User: One lysine stands out on the exposed strands of this bacterial acetyltransferase: a lone positive charge among cysteines and isoleucines. I want to know what a small binder needs in order to sit there. These are the two chains.
Target, acetyltransferase: MAGNTCIKCAIGIQIGSNCSISWNVTFMDSDFHPWSINGEVKETSSPIVVGDNVWIGNNVIILKGVTIGSGSIIGAGSVVTKNVPENTLVAGNPARIIHKEVSW
Starting binder, 68 residues: EEFQNITIELPLGGKIKKFRLILKSSNVKLVIRPLKNGKFSIYLFKNDSLIERIPDDDDDKEIIDILQ

Predicted starting complex, target first:
Amino acid sequence: MAGNTCIKCAIGIQIGSNCSISWNVTFMDSDFHPWSINGEVKETSSPIVVGDNVWIGNNVIILKGVTIGSGSIIGAGSVVTKNVPENTLVAGNPARIIHKEVSW
Amino acid sequence: EEFQNITIELPLGGKIKKFRLILKSSNVKLVIRPLKNGKFSIYLFKNDSLIERIPDDDDDKEIIDILQ
């Protein structure tokens, strides 16, 4: 059993085929609360797109506006705040590129 | 033999509608699109063909066990 995934979807979330999603993964395409910086109201919602054949490790959080390219690997415990290119390993909080041209 | 137990939360008209989706295969594409006025679209595709559409017009269902 792959475990529970939580999708909190305000504007749009898409997850492609043949993804391996581990335990306790959360997708949130919104901050779910308005906010501002120096009086400038910031965008609160932006869609998430996950490609095909993506491996997502345990306890990962994927945040608004992130596109994860096909074939990529998201290291366990990561908080993904930026786009991930195809066939790329990212890890950390915030997630950073560790290796390119990966496969699994 | 891989199951995905997915909880989907949608903010519909100031309320949160929750779904529990159980996928018995990873070879499906999941598309979730909340719409205006408390509507939504949730689709499952296999090989680019629509295999399941979650009904929008049934407010008494909070748990959906979909097997594909």
């Amino acid at each position: 059993m792959a475990g529970n995934t939580c999708i909190k979807c305000a504007i749009g979330i898409q997850i492609g085929s043949n993804c391996s999603i581990s335990w306790n993964v959360t997708f949130m395409d919104s901050d779910f609360h308005p906010w501002s910086i120096n009086g400038e109201v910031k965008e609160t919602s932006s869609p998430i797109v996950v490609g095909d054949n993506v491996w997502i490790g345990n306890n990962v959080i994927i945040l608004k506006g992130v596109t994860i390219g096909s074939g990529s690997i998201i290291g366990a415990g990561s908080v993904v705040t930026k786009n991930v290119p195809e066939n790329t390993l990212v890890a950390g909080n915030p997630a950073r590129i560790i290796h390119k041209e990966v496969s699994w | 033999e891989e199951f995905q137990n997915i909880t989907i939360e949608l903010p519909l008209g100031g309320k949160i509608k929750k779904f529990r989706l159980i996928l018995k295969s990873s070879n499906v594409k999941l598309v979730i699109r909340p719409l205006k006025n408390g509507k939504f679209s949730i689709y499952l595709f296999k090989n680019d063909s629509l295999i399941e559409r979650i009904p929008d017009d049934d407010d008494d269902k909070e748990i959906i066990d979909i097997l594909q």
How does the starting design handle that lysine?

Reply: The lysine is the target's K8, and the binder's E9 lies against it, a negative side chain beside a positive one. Around that point, two binder strands line up with the target. In strand 1, the backbones of N5, T7 and E9 hydrogen-bond with the target's T5, I7 and C9. In strand 3, L30 and I32 do the same with the target's I15 and I13, while I32 also rests its side chain on I7 and C9. Everything we discuss here, shapes and binding outcomes alike, is the output of a structure prediction model; none of it was measured.

User: Start with the candidate carrying N5R, in strand 1, and R53F, in strand 5. Judge it: does predicted binding to the target drop?

Reply: No, it is predicted to climb, so both mutations carry forward into the current lead. N5 paired backbone to backbone with the target's T5, and R5 does the same. Position 53 has no lasting contact with the target as R or as F. Elsewhere, the binder's F40 now rests on the target's A10, while P34 lets go of C9 and A10 and keeps I11. These contacts don't explain the gain, and the two mutations can't be given separate credit.

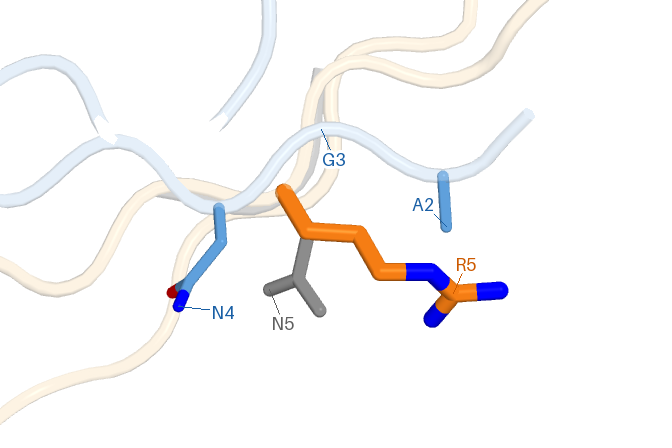
Close-up of N5R near the target's A2, G3 and N4, with the old side chain in gray, the new one in orange and the target's residues in blue. Throughout, dashed lines are the polar contacts of just the one model drawn; the text goes by what most predictions agree on, which may be fewer bonds.

User: Next, L30I and I32V, both in the middle of strand 3. A colleague thinks this candidate binds more poorly than the current lead. Is that true?

Reply: No, predicted binding is comparable, and the current lead stays as it was. I30 keeps L30's backbone pairing with the target's I15, and V32 keeps the pairing with I13. V32 still rests on C9 but no longer on I7, and the binder's L10 also loses C9. The likely reason for the flat result is that both replacements are still greasy and close in size to the originals.

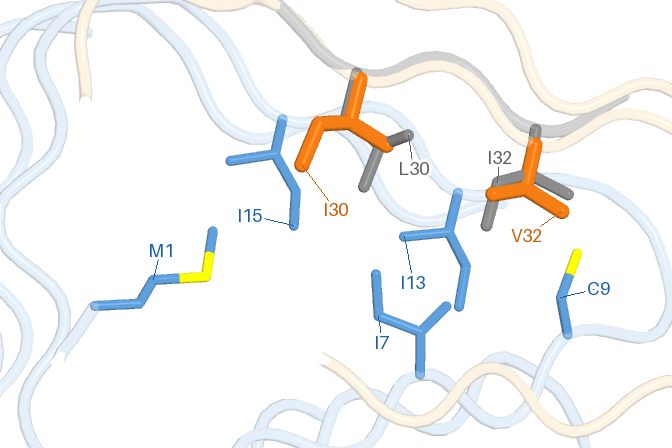
Close-up of L30I and I32V beside the target's M1, I7, C9, I13 and I15.

User: Keep to strand 3, with L30M and P34I. In the lead, L30 pairs with the target's I15 through its backbone, and P34 rests on I11. Does this pair favour or disfavour complex formation?

Reply: It is strongly disfavoured in the prediction, so neither mutation is kept. The model no longer places the binder on the target with any confidence, which leaves no trustworthy contacts for M30 or I34. All four residues involved are nonpolar, so a change of polarity isn't the explanation, and the result can't say which mutation does the harm.

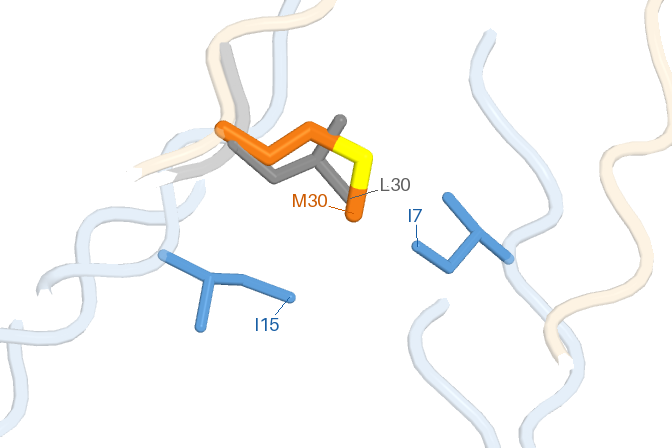
Close-up of L30M beside the target's I7 and I15.

User: Now L30A with I32V. Does this candidate gain or lose predicted affinity relative to the current lead?

Reply: It loses a great deal of predicted affinity, and the lead is unchanged. Again the model finds no placement it trusts, so the new contacts can't be read. I32V was tolerated when L30I came with it, which throws suspicion on L30A. A is much smaller than L or I, and the loss of bulk at position 30 may be what hurts.

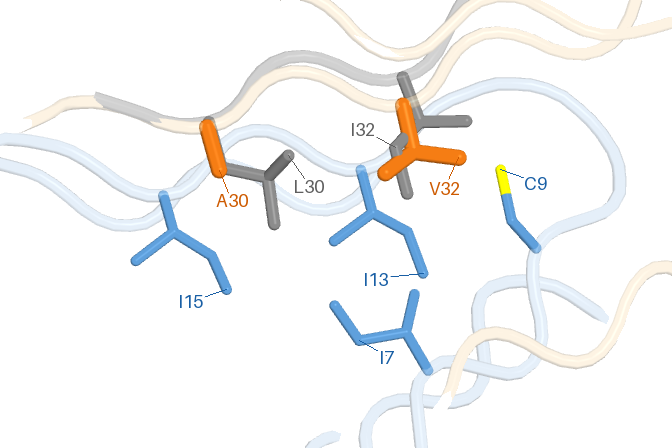
Close-up of L30A and I32V beside the target's I7, C9, I13 and I15.

User: Consider P34K, near the end of strand 3, together with Y43K in strand 4. Would that be an affinity-maturing change?

Reply: Yes, by prediction it matures affinity, and both mutations join N5R and R53F in the current lead. P34 only rested on the target's I11. K34 still does, and its backbone now hydrogen-bonds with I11 as well. P lacks the backbone N–H that K has, so the swap may be what allows this extra pairing. Position 43 has no lasting target contact before or after, but since the two mutations came together, Y43K's share is unknown.

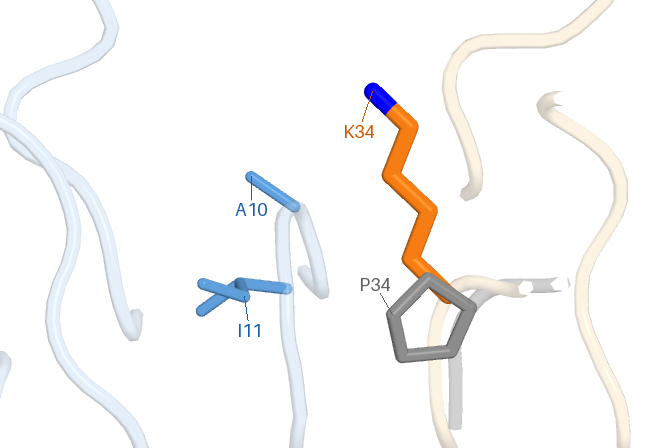
Close-up of P34K beside the target's A10 and I11.

User: Now Q4N, near the start of strand 1, with L30I again. Q4 only grazes the target's I21. What's the predicted binding outcome?

Reply: No meaningful shift, so the current lead stands. N4 grazes I21 too, and touches A2 just as lightly. I30 preserves the backbone pairing with I15. Q and N are both polar and uncharged, and with so little contact at position 4 to begin with, a flat result is unsurprising.

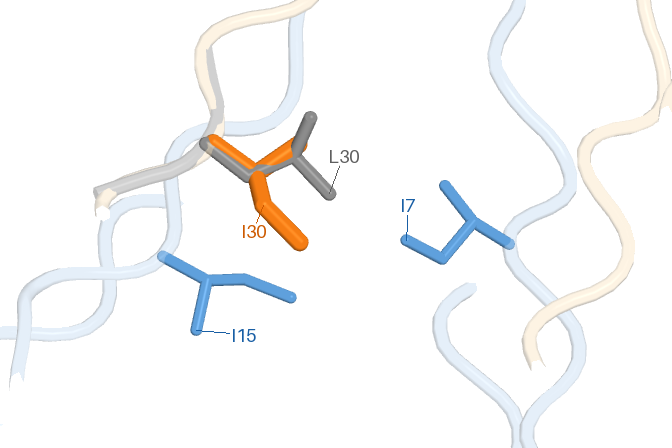
Close-up of L30I beside the target's I7 and I15.

User: Take two loop positions, E2D and E62K. Judge this candidate: does predicted binding drop?

Reply: No, it holds steady, and nothing is carried forward. Neither position has a lasting contact with the target, before or after. E2D keeps the negative charge and E62K reverses it, yet the prediction barely responds, probably because neither side chain is engaged with the target.

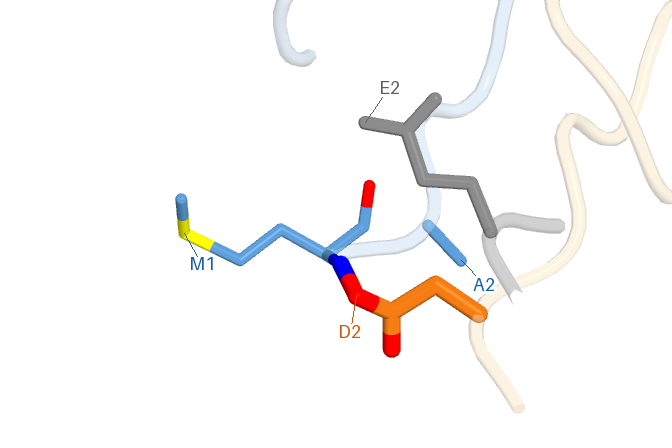
Close-up of E2D near the target's M1 and A2.

User: Back to strand 3, with I32A and K34F. My colleague expects weaker binding than the current lead. Is that right?

Reply: Your colleague is right, as far as the prediction goes: binding falls sharply, and both mutations are left out. A32 keeps the backbone pairing with the target's I13 but gives up I32's packing against I7 and C9, probably because its side chain is too small. F34 looks sound on paper, since it keeps the backbone bond and the contact with I11 and adds A10. That makes I32A the likelier culprit, though the pair doesn't prove it.

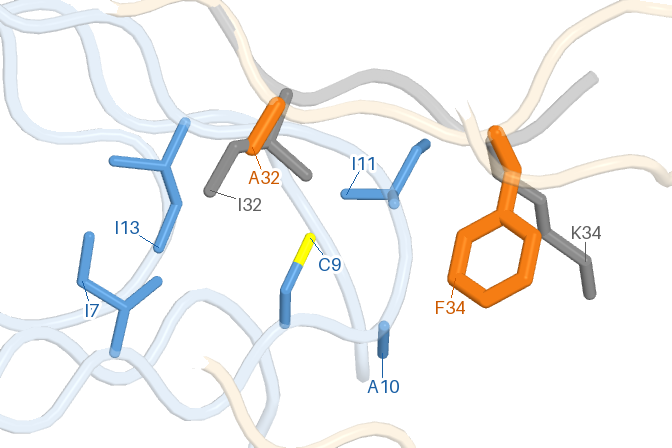
Close-up of I32A and K34F beside the target's I7, C9, A10, I11 and I13.

User: What about L10H in strand 1 with R33N in strand 3? L10 grazes the target's C9, and R33 hydrogen-bonds to Q14. Is complex formation favoured or disfavoured?

Reply: Disfavoured, and by a wide margin in the prediction, so the lead keeps L10 and R33. H10 has no lasting contact with the target. N33 loses the bond to Q14 and only skims C9, I11 and G12; N is shorter than R, and may simply not reach. The binder's S26 and F40 also lose their packing on N18 and A10. The two mutations can't be separated here.

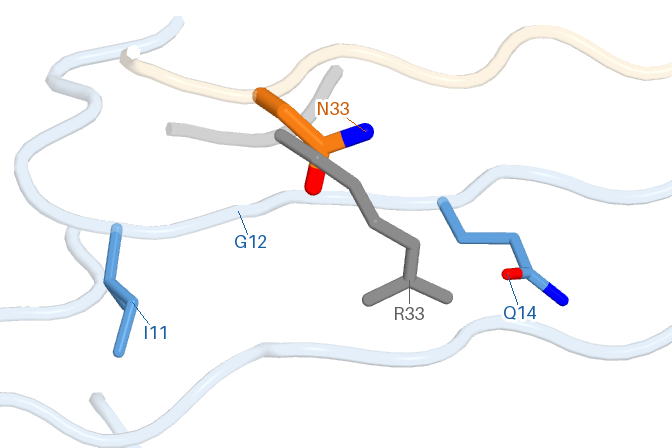
Close-up of R33N beside the target's I11, G12 and Q14.

User: Next come E2D and S26K, both in loops. S26 pairs with the target's N18 through its backbone and also rests on it. Does the candidate gain or lose predicted affinity?

Reply: Neither; predicted affinity is about level, and the lead doesn't change. K26 keeps the backbone pairing with N18, but its side chain turns to S20, resting there and forming a hydrogen bond. One polar contact seems to have been traded for another, which would fit a flat result.

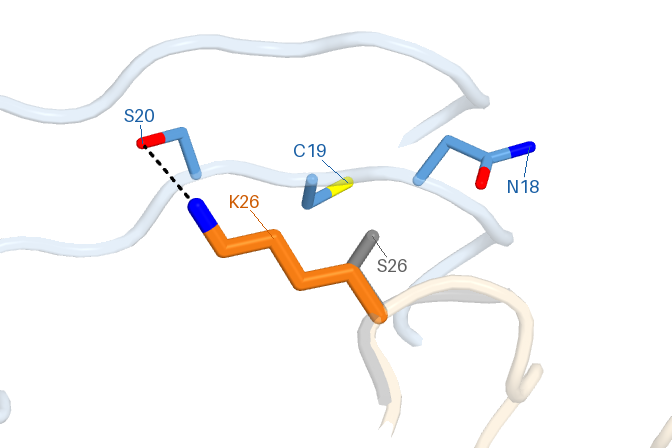
Close-up of S26K beside the target's N18, C19 and S20.

User: Would V31I in strand 3, along with N37D in a loop, count as affinity-maturing?

Reply: No, predicted affinity stays flat, and neither mutation is adopted. V31 rests on the target's Q14, and I31 does too. Position 37 has no lasting contact as N or as D. I is only slightly larger than V and equally greasy, so little changes where the binder meets the target.

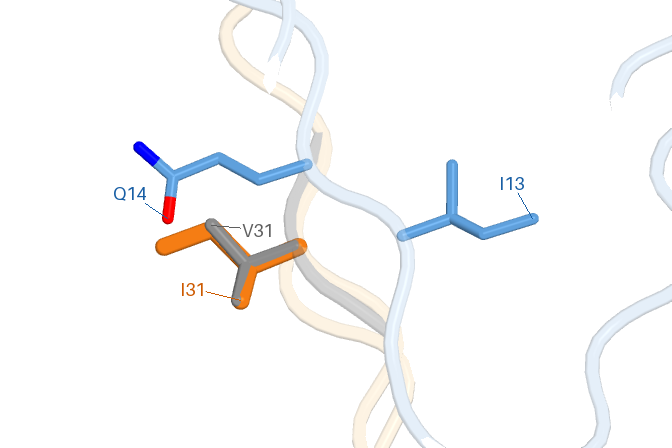
Close-up of V31I beside the target's I13 and Q14.

User: Now two aromatic replacements in strand 1, Q4Y and L10F. What's the predicted binding outcome?

Reply: No real change, so the current lead remains. Y4 does make more of its position than Q4: its side chain hydrogen-bonds to the backbone of the target's C19 and rests on I21. F10 only grazes C9, as L10 did. Meanwhile the binder's E9 loses its packing on C6, and P11 loses A10. Those losses may offset what Y4 gains.

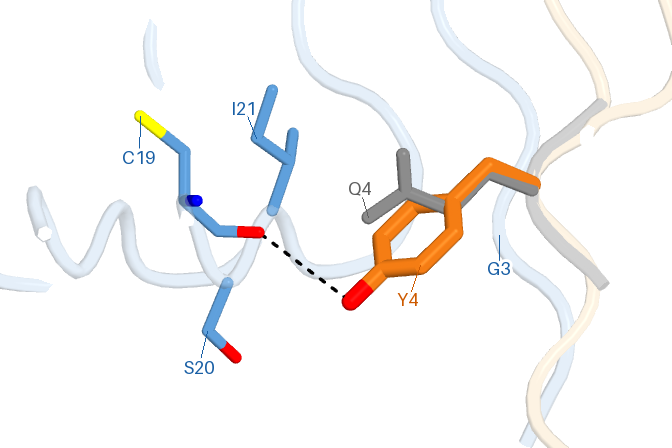
Close-up of Q4Y beside the target's G3, C19, S20 and I21.

User: Judge the candidate with K29R and L30A, neighbours in strand 3. K29 rests on the target's Q14 and G16. Does predicted binding drop?

Reply: Yes, it drops steeply, and the lead is kept. R29 still rests on G16 but not on Q14, and S26 loses its packing on N18. A30 retains the backbone pairing with I15, so that bond alone isn't enough. This is the second large predicted loss with L30A on board, again consistent with a need for a bulkier greasy side chain at position 30.

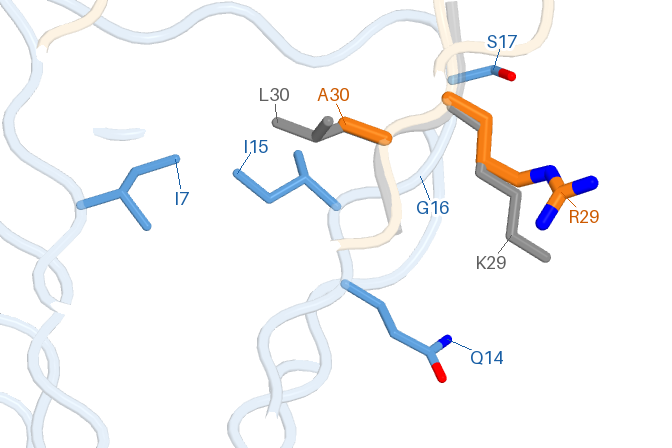
Close-up of K29R and L30A beside the target's I7, Q14, I15, G16 and S17.

User: Now R5M in strand 1 and L30H in strand 3. R5 rests on the target's M1 and pairs with T5 through its backbone. My colleague says this binds more poorly than the current lead. Do you agree?

Reply: Yes, the prediction agrees with your colleague: binding is plainly worse, though not among the steepest falls. Both mutations are dropped. M5 keeps both of R5's contacts, and H30 keeps the backbone pairing with I15, so the listed contacts don't account for the loss. One possibility is that H, being more polar than L, suits position 30 poorly, but R5M could also contribute.

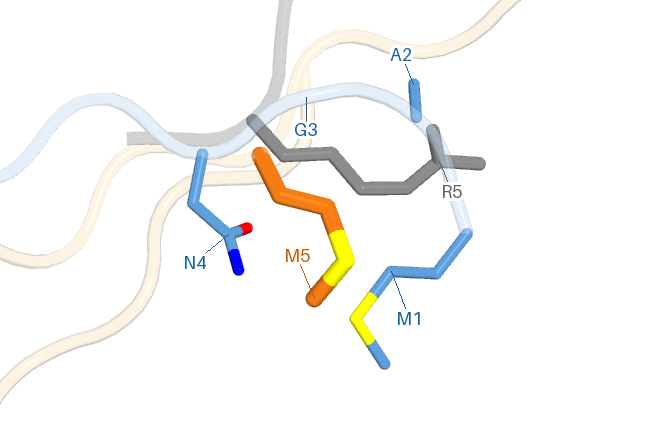
Close-up of R5M near the target's M1, A2, G3 and N4.

User: Take K29Q in strand 3 with F40L in strand 4. F40 rests on the target's C9 and A10. Is complex formation favoured or disfavoured?

Reply: Strongly disfavoured, according to the prediction, so K29 and F40 stay. Q29 keeps G16 but loses Q14, and L40 only skims C9 where F40 covered both C9 and A10. P11 comes away from A10 as well. L lacks F's flat aromatic ring, which may matter over this patch, but K29Q also removes a positive charge, and the pair doesn't separate the two effects.

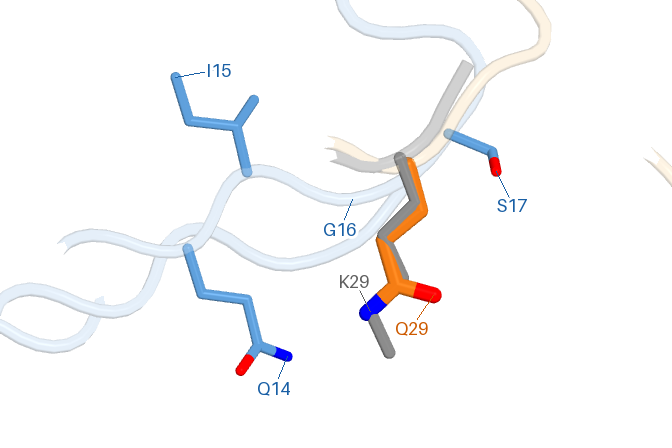
Close-up of K29Q beside the target's Q14, I15, G16 and S17.

User: And F40L again, this time with R5V. Does it gain or lose predicted affinity?

Reply: It loses heavily in the prediction, and the lead is untouched. V5 keeps the backbone pairing with T5 but not R5's contact with M1. L40 rests on C9 and again misses A10, and P11 lets go of A10 too. K34 shifts its packing from I11 to A10. F40L has now appeared in two large predicted losses with different partners, which makes it a suspect, though R5V isn't cleared.

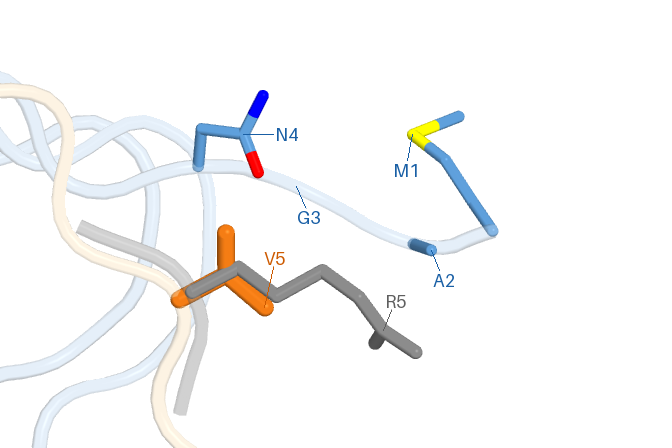
Close-up of R5V near the target's M1, A2, G3 and N4.

User: Last pair: R5H in strand 1 and K29R in strand 3. Would this be considered affinity-maturing?

Reply: No, predicted affinity stays flat, and the current lead is unchanged. H5 keeps the backbone pairing with T5 but loses M1, while R29 keeps G16 and loses Q14. K29R retains the positive charge, which may help it pass. Its tolerance here also strengthens the case that L30A was the damaging half of the earlier K29R pair.

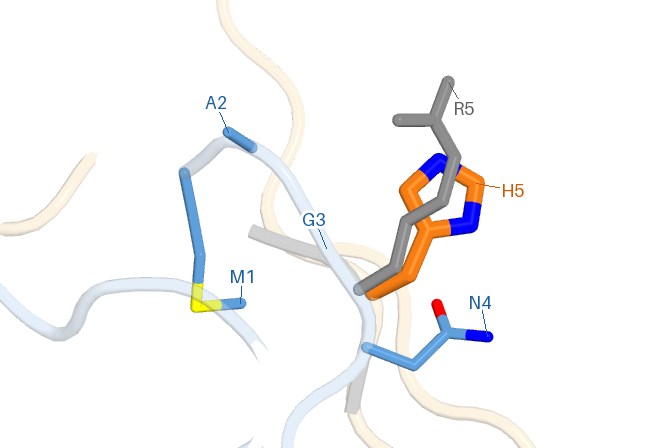
Close-up of R5H near the target's M1, A2, G3 and N4.

User: So which design comes out on top, and how does it compare with the start?

Reply: The best is the lead set by P34K and Y43K, on top of N5R and R53F. It is predicted to bind far better than the starting design, and the model is confident in its interface. Whether it binds in reality is unknown.
Final binder: EEFQRITIELPLGGKIKKFRLILKSSNVKLVIRKLKNGKFSIKLFKNDSLIEFIPDDDDDKEIIDILQ

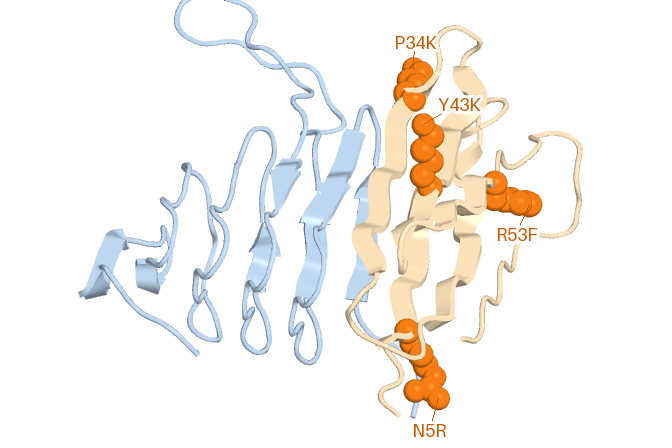
The whole final complex, with the target in pale blue, the binder in pale orange and the side chains that differ from the start as orange spheres.

User: What, then, does this target want from a binder?

Reply: The predictions favor two binder strands paired with the target's exposed ones. In strand 1, the backbones of R5, T7 and E9 pair with T5, I7 and C9, and E9 adds a salt bridge to K8, so a negative charge there makes sense, though no candidate tested it. In strand 3, L30, I32 and K34 pair with I15, I13 and I11.

Pairing alone isn't enough, because side chains matter too. Position 30 favors L or I; A came with large predicted losses twice, and M and H appeared only in losing pairs. Position 32 wants a greasy side chain with some bulk: I or V serves, while A lost its packing in a failed pair. K34 belongs to a winning pair, and avoiding P there leaves room for the backbone bond to I11, but F34 formed that bond too and its candidate still failed alongside I32A.

At the edges, keep R33 for its bond to Q14, and F40 for its cover of C9 and A10; replacing either came with a large predicted loss, though always with a second mutation present. Position 29 accepts K or R, and Q is doubtful. Position 5 does well with R and tolerates H, whereas M and V remain unresolved. Positions 4, 26 and 31 look forgiving of the replacements tried, so they offer room for change but have shown no predicted gain.